Q: The target is an XRE family transcriptional regulator from Pseudomonadota: MGEAMSDGKMVPPPEQVKATREAIQIVLGLKITAAQDWCAAALHTSRRSFQQWETGDRSMHPAFFELLKIKVALIEHT

The starting nanobody, numbered sequentially along its chain, is: QVQLQESGGGLVQAGGSLRLSCAASGSLDARNFVGWYRQAPGKQRELVAVILSKKPNQADSVKGRFTISRDNAKNTVYLQMDSLRPEDTAVYYCNAEGWGDGYLDYWGQGTQVTVSS

The two are predicted to dock like this:
């Protein structure tokens, strides 16, 4: 369900943020909180902030989501 | 705009195999995240396999039995399911996410897989 815009770009729905973290769990073999820590570190933010984006308690700025996707894609360059 | 259509589900005996296909009606960027989810009655939807870019990855619950693959030339994603078990019974959904600005989330209608003991 497409939601709000921020600076003319779509705000990622919380379920897409969660889906990306779930994919990290599978790719890197991490449990939930370790994967949240990985994502938070990739974005130079806290686990708490990332968790809030996952639940929808706070909106994730699209720039953070774009950076996350870029860094996830880089995993496969090993 | 992309539409996804799953096929290949059905009834199979335990120990058997099925290959699910997910055809995209529009163009998928080769960099789209693609995945297979499943949902059994009374359970939450579970991600079972994903390709973030090129490398297939499978969840621990299906590792060694399921393999996701992607054929960019045919605009199709596959899930090869081997050594099927009754607990694999579920509706299987393919999913694709966009890359870049305006990430889009595309889902198929689902295909039923039933594994009899």
């Amino acid at each position: 369900m497409g939601e709000a815009m921020s600076d003319g770009k779509m705000v990622p729905p919380p379920e897409q943020v969660k889906a990306t973290r779930e994919a990290i769990q599978i790719v890197l073999g991490l449990k939930i909180t370790a994967a949240q820590d990985w994502c938070a570190a990739a974005l130079h933010t806290s686990r708490r902030s990332f968790q809030q984006w996952e639940t929808g308690d706070r909106s994730m700025h699209p720039a953070f989501f774009e950076l996350l996707k870029i860094k996830v894609a880089l995993i496969e360059h090993t | 705009q992309v539409q996804l259509q799953e096929s290949g589900g059905g009834l199979v005996q335990a120990g058997g195999s099925l290959r699910l296909s997910c055809a995209a009606s529009g163009s998928l960027d080769a960099r789209n995240f693609v995945g297979w989810y499943r949902q059994a009655p009374g359970k939450q939807r579970e991600l079972v396999a994903v390709i973030l870019s090129k490398k297939p990855n499978q969840a621990d619950s299906v590792k060694g039995r399921f393999t996701i693959s992607r054929d960019n030339a045919k605009n199709t994603v596959y899930l090869q399911m081997d050594s099927l078990r009754p607990e694999d019974t579920a509706v299987y959904y393919c999913n694709a996410e966009g890359w870049g600005d305006g990430y889009l989330d595309y889902w198929g209608q689902g295909t039923q897989v039933t594994v009899s003991s």

All structures and effects of mutations here are computed predictions, not measurements.

The first design is F33W+A59L+L104H. Binder F33 rests on target V72, A59 on target I26, and L104 on target M10. Do these mutations make a better binder?

A: No, predicted binding is about the same, so the starting design remains the baseline. W33 meets target T20, L59 stays on target I26, and H104 only grazes target Q16. The contacts seem to be exchanged without net gain.

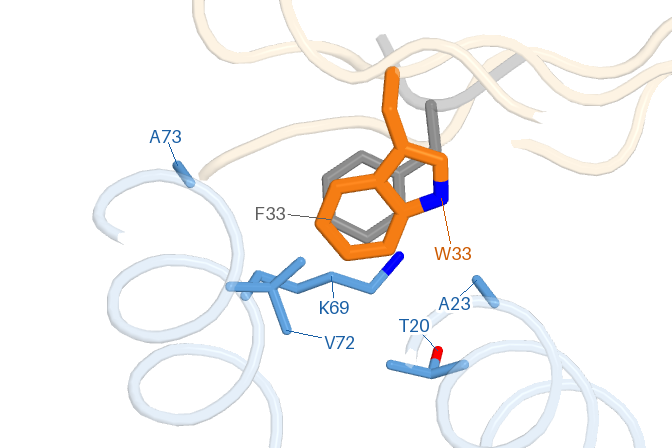
F33W is shown near target T20 and V72, with the old side chain gray, the new one orange and target residues blue. In every panel, a dashed line is a polar contact in that particular model; the discussion ignores those that don't recur across predictions.

Q: In CDR2, K55 makes a backbone hydrogen bond to target E76, while N57 and A59 lie against target V27 and I26. Could K55N+N57W+A59L cost the binder some grip?

A: Yes, the predicted grip loosens sharply, and no reliable bound arrangement emerges. Tryptophan at 57 may be too bulky beside the target helix, though its effect isn't isolated.

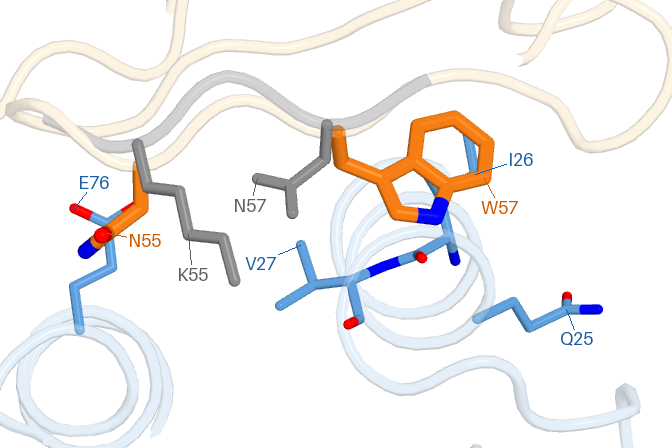
N57W and K55N are overlaid on the baseline pose near target I26, V27 and E76.

Q: Binder L52 touches target V27, V72 and E76. In CDR3, E97 forms a salt bridge with target K69, and Y103 contacts target F65, E66 and K69. Before I order L52W+E97M+Y103L, does it hurt binding?

A: Yes, predicted binding suffers. The new contacts are uncertain, but methionine cannot form a salt bridge, and resizing the other two side chains could spoil their fit.

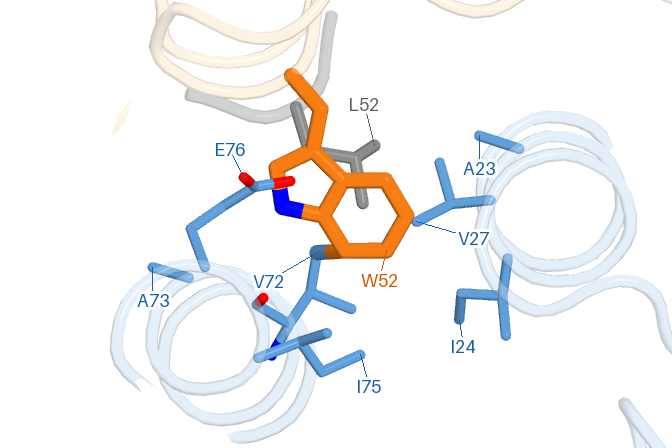
L52W is shown among target V27, V72 and E76.

Q: L52W+A59Y+D101Q changes that same leucine, the alanine on target I26, and an aspartate that brushes target K9. Claim: it binds better than the baseline. Agree or disagree?

A: Disagree; it is predicted to bind far worse, and its placement is unreliable. Two large aromatic rings may crowd the target's helices.

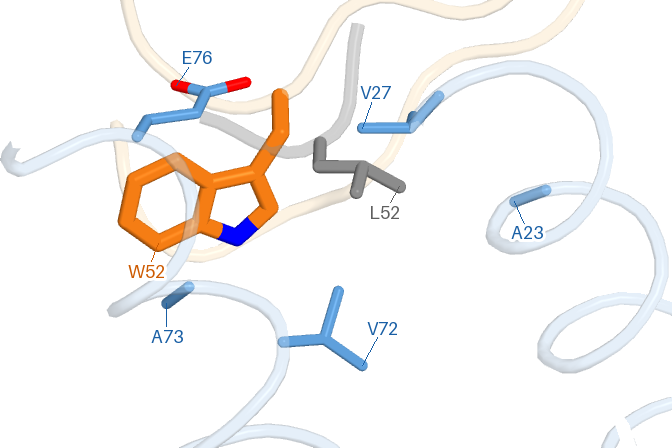
L52W is overlaid on the baseline pose beside target A23, V27 and V72.

Q: Binder L52 and N57 share target V27, G102 skims target M10, and D105 rests on target Q16. Does L52M+N57L+G102T+D105E make a better binder?

A: No, a much worse one is predicted. With no dependable pose, contacts cannot explain why, and even the conservative mutations remain suspects.

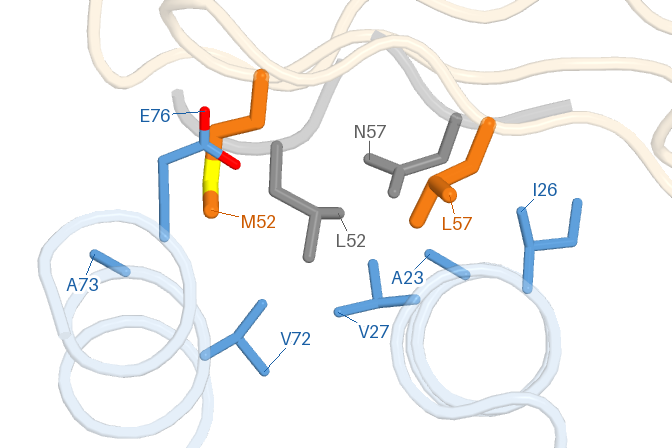
L52M and N57L are shown near target I26, V27 and V72.

Q: Could F33L+K55Y+Y103L weaken the grip? The original residues meet target V72, target E76, and target F65, E66 and K69, respectively.

A: Yes, the modelled grip loosens. Where this design sits is unclear, but swapping two aromatic rings for leucines may remove useful packing surface.

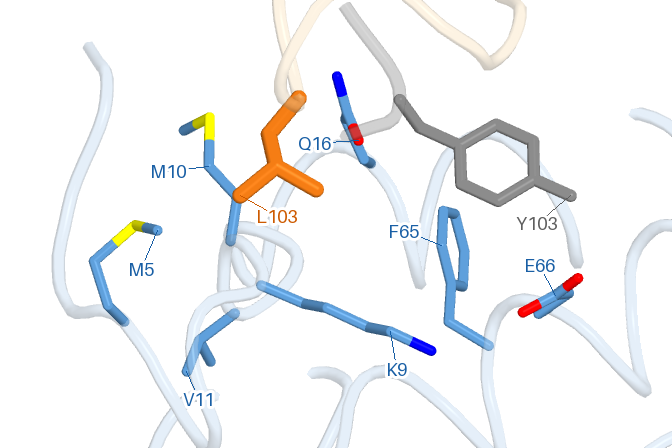
Y103L is overlaid on the baseline pose near target M10, F65 and E66.

Q: Binder N57 touches target V27, E97 pairs with target K69, G100 has no stable partner, and D105 meets target Q16. Before N57G+E97Q+G100S+D105S goes on the order sheet, does it hurt binding?

A: No, it is predicted to help, and this becomes the baseline. The new residues touch little: G57 grazes target I26 and V27, Q97 target Q16 and A19, and S105 target Q16, while S100 stays free. However, the binder shifts, bringing F33 onto target T20, L52 onto target I75 and S53 against target E76, as Y103 leaves target E66 and K69. Less bulk at 57, or two fewer negative charges, may allow this reseating.

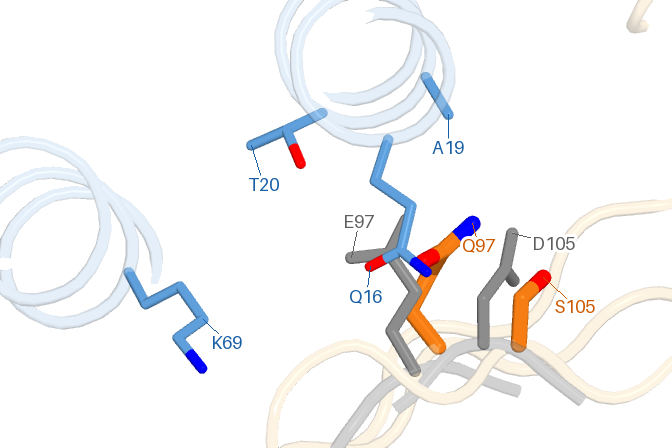
E97Q and D105S are shown with target Q16, A19, T20 and K69.

Q: Binder L52 now contacts target V27, V72, I75 and E76, S53 target E76, and W99 target K69 and A73. Binder Y103 covers target M10 through P13 and F65, with hydrogen bonds to M10 and Q16. Claim: L52I+S53T+W99G+Y103N beats the baseline. Agree?

A: Disagree; predicted binding is weaker. I52 packs against target A23, I24, V27 and V72, and T53 against target A73, but G99 holds nothing. N103 keeps both hydrogen bonds yet packs only against target F65. Lost aromatic surface is a plausible cause.

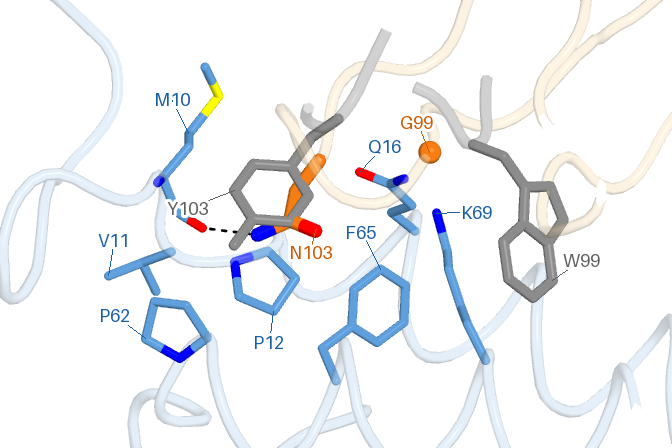
Y103N and W99G are shown near target M10, P12, F65 and K69.

Q: Binder L52 sits among nonpolar target side chains, G57 skims target I26 and V27, and S105 brushes target Q16. Does L52K+G57L+S105E improve the binder?

A: No, it is predicted to be far worse, with no trustworthy pose. Burying lysine's charge would probably be costly, and leucine restores bulk at 57.

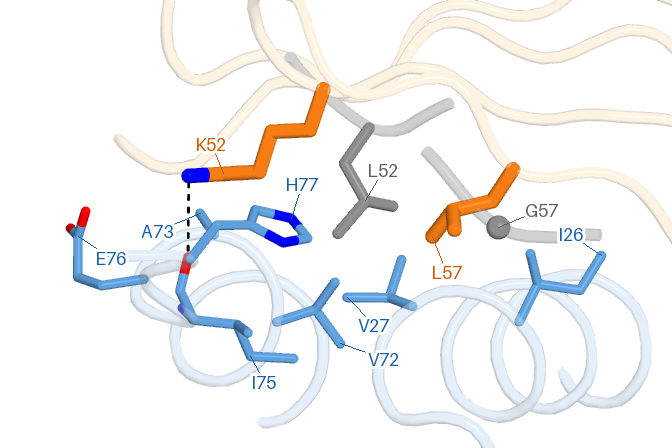
L52K and G57L are shown with target I26, V27, V72 and I75.

Q: Binder F33 lies on target T20 and A23, A59 just reaches target I26, and Y103 covers the target's M10 to P13 loop. Could F33V+A59L+Y103N cost some grip?

A: Yes, the expected grip loosens. V33 and L59 make only glancing contact. N103 retains its hydrogen bonds but packs only against target P12, suggesting that those bonds cannot stand in for the ring.

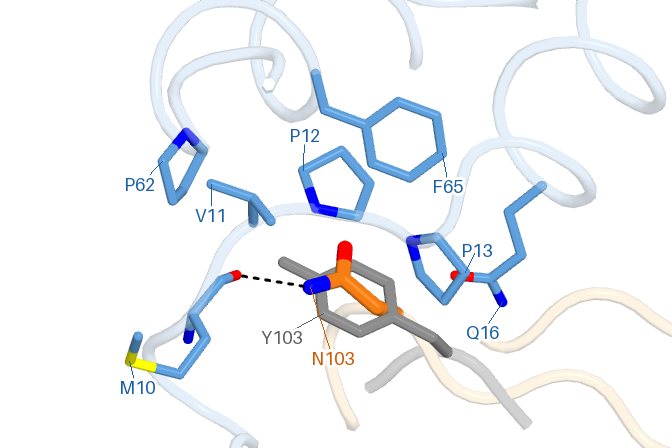
Y103N is shown beside target M10, P12, Q16 and F65.

Q: F33L+A59S+Y103R replaces the same three residues, starting from the same contacts. Before I order it, does it hurt binding?

A: Yes, predicted binding suffers badly. L33 keeps target A23 but loses T20, S59 skims target I26, and R103 merely brushes target M10. A flexible, charged arginine probably suits this largely nonpolar patch poorly.

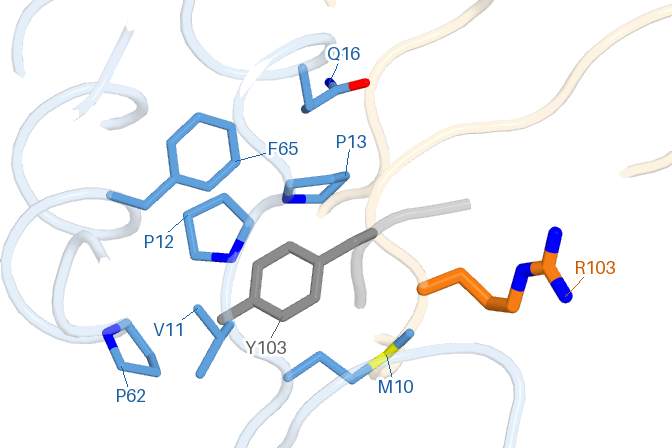
Y103R is shown with target M10, V11, P12, P13 and F65.

Q: Binder S53 bonds to target E76, G57 grazes target I26 and V27, Y103 covers the target loop, and L104 brushes target Q16. Claim: S53A+G57A+Y103R+L104I binds better than the baseline. Agree or disagree?

A: Disagree; it is modelled as worse. A53 keeps the backbone bond, A57 presses on target I26 and V27, and I104 reaches target M10 and P13. But R103 has no lasting contact, and binder L52 loses target V27 and V72. Those losses seem to outweigh the gains.

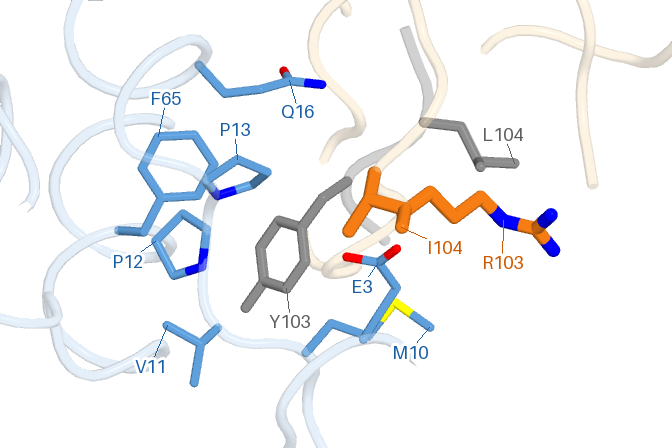
Y103R and L104I are shown near target M10, P13 and F65.

Q: Binder K55 lies on target V27 and hydrogen-bonds to target I75 and E76, while G57 and A59 both skim target I26. Does K55D+G57T+A59V make a better binder?

A: No, a far worse one is predicted, with no settled placement. Aspartate may repel target E76, and branched threonine may not fit where glycine does.

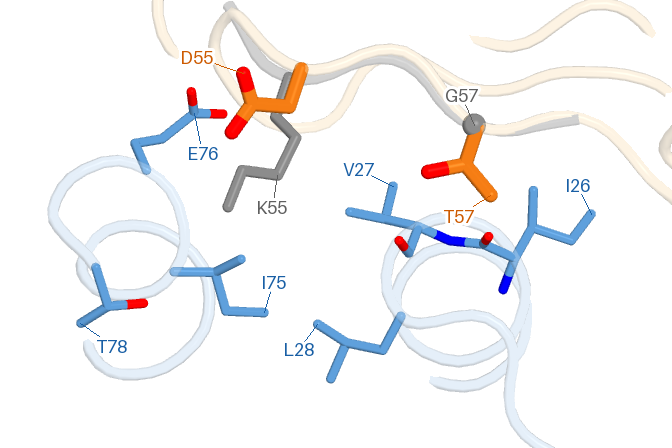
K55D and G57T are overlaid on the baseline pose near target V27, I75 and E76.

Q: R31F+K55R+D101P changes that same lysine and two binder residues without stable target contacts. Could it loosen the grip?

A: No, the predicted grip tightens, making this the baseline. R55 keeps lysine's contacts, adds packing against target I75 and hydrogen-bonds to target T78. F31 stays free and P101 grazes target E66. Elsewhere, binder Q97 gains target T20 and K69, and binder N32 gains target V72. Arginine's extra hydrogen-bond donors may help, as may proline stiffening CDR3, but neither is tested alone.

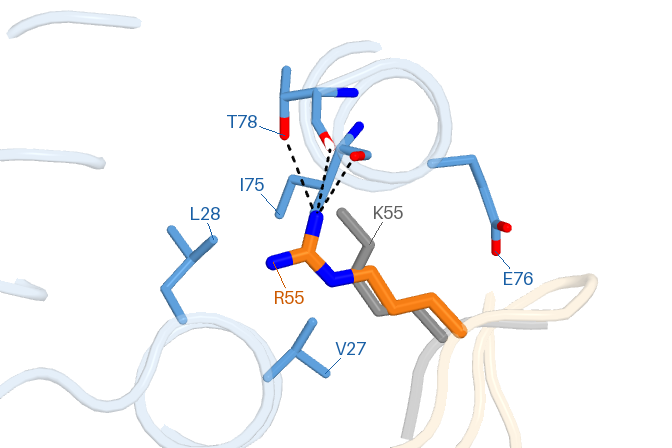
K55R is shown with target V27, I75, E76 and T78.

Q: Binder L52 now touches target V27, I75 and E76, P101 grazes target E66, and G102 has no regular partner. Before I order L52R+P101H+G102H, does it hurt binding?

A: Yes, computed binding falls steeply. R52 forms a salt bridge with target E76, and the histidines touch little. Meanwhile, binder R55 loses hydrogen bonds to target I75 and E76, and binder K54 loses its bond to E76. The new charge pair appears to come at its neighbors' expense.

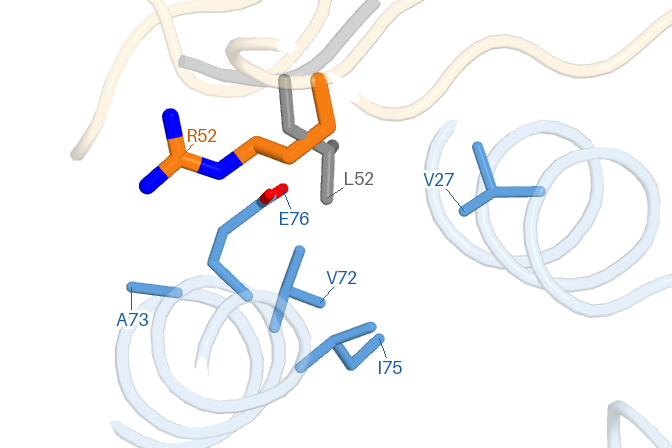
L52R is shown among target V72, A73 and E76.

Q: Binder V34 has no consistent target contact, K54 makes a backbone bond to target E76, and S105 rests on target Q16. Claim: V34L+K54R+S105N outdoes the baseline. Agree or disagree?

A: Agree, it is predicted to bind better and becomes the baseline. R54 keeps the bond and adds packing against target E76, N105 stays on target Q16, and L34 remains out of contact. Binder L52 trades target I75 for A23 and I24, and binder R55 bonds to the backbone of target V27, although CDR1 loses some contacts. A snugger CDR2 may explain the gain.

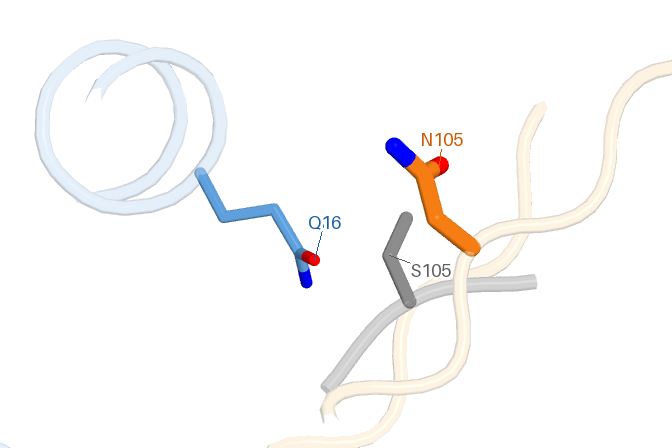
S105N is shown beside target Q16.

Q: Binder S53 touches target E76, Q58 skims target I26, and W99 spans target T20, F65, K69 and V72. Does S53F+Q58V+W99V make a better binder?

A: No, predicted binding is about equal, so the baseline stays. V58 still skims target I26 and V99 only brushes target K69, but F53 covers target K69, V72 and A73. One ring may compensate for losing the other.

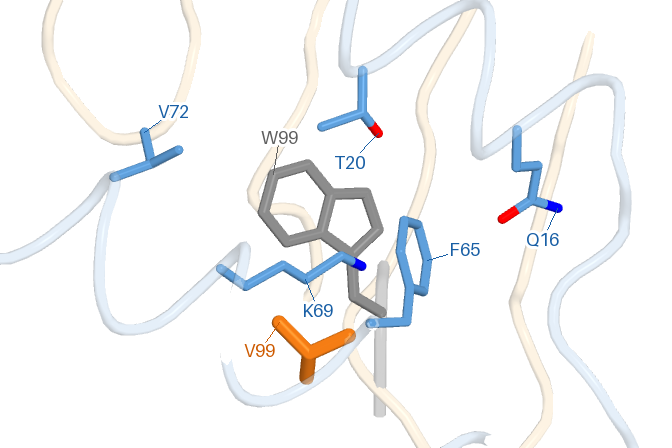
W99V is shown near target T20, F65, K69 and V72.

Q: Which design is best overall?

A: The one carrying R31F+V34L+K54R+K55R+N57G+E97Q+G100S+D101P+D105N relative to the start. It is predicted to bind far better than the starting nanobody, with a confidently modelled interface: QVQLQESGGGLVQAGGSLRLSCAASGSLDAFNFLGWYRQAPGKQRELVAVILSRRPGQADSVKGRFTISRDNAKNTVYLQMDSLRPEDTAVYYCNAQGWSPGYLNYWGQGTQVTVSS

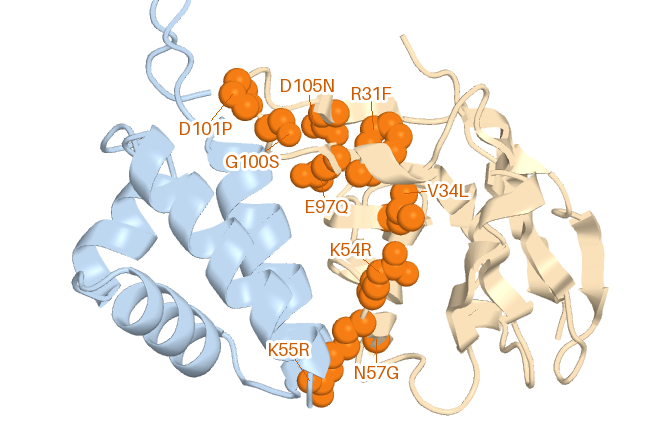
The final complex shows the target in pale blue and the binder in pale orange, with side chains that differ from the start as orange spheres.

Q: What does this target want from a binder?

A: The predictions favor nonpolar packing edged with hydrogen bonds, though mutations always come in groups, so individual preferences are inferences. Binder F33, L47, V50 and A59 cover the target helix around A23 and I26, and leucine at 52 bridges that helix and target V72. Tyrosine at binder 103 covers target M10 through P13 and F65. Binder W99 adds another broad aromatic contact, for which a ring at 53 may substitute.

Around these, the predictions favor arginines at binder 54 and 55, facing target I75, E76 and T78, glycine at binder 57, and neutral polar residues at binder 97 and 105, beside target Q16. On the binder, they argue against replacing L52, especially with a charged or bulky residue, losing the Y103 ring, adding bulk at 57, and placing acidic side chains at 55 or 105.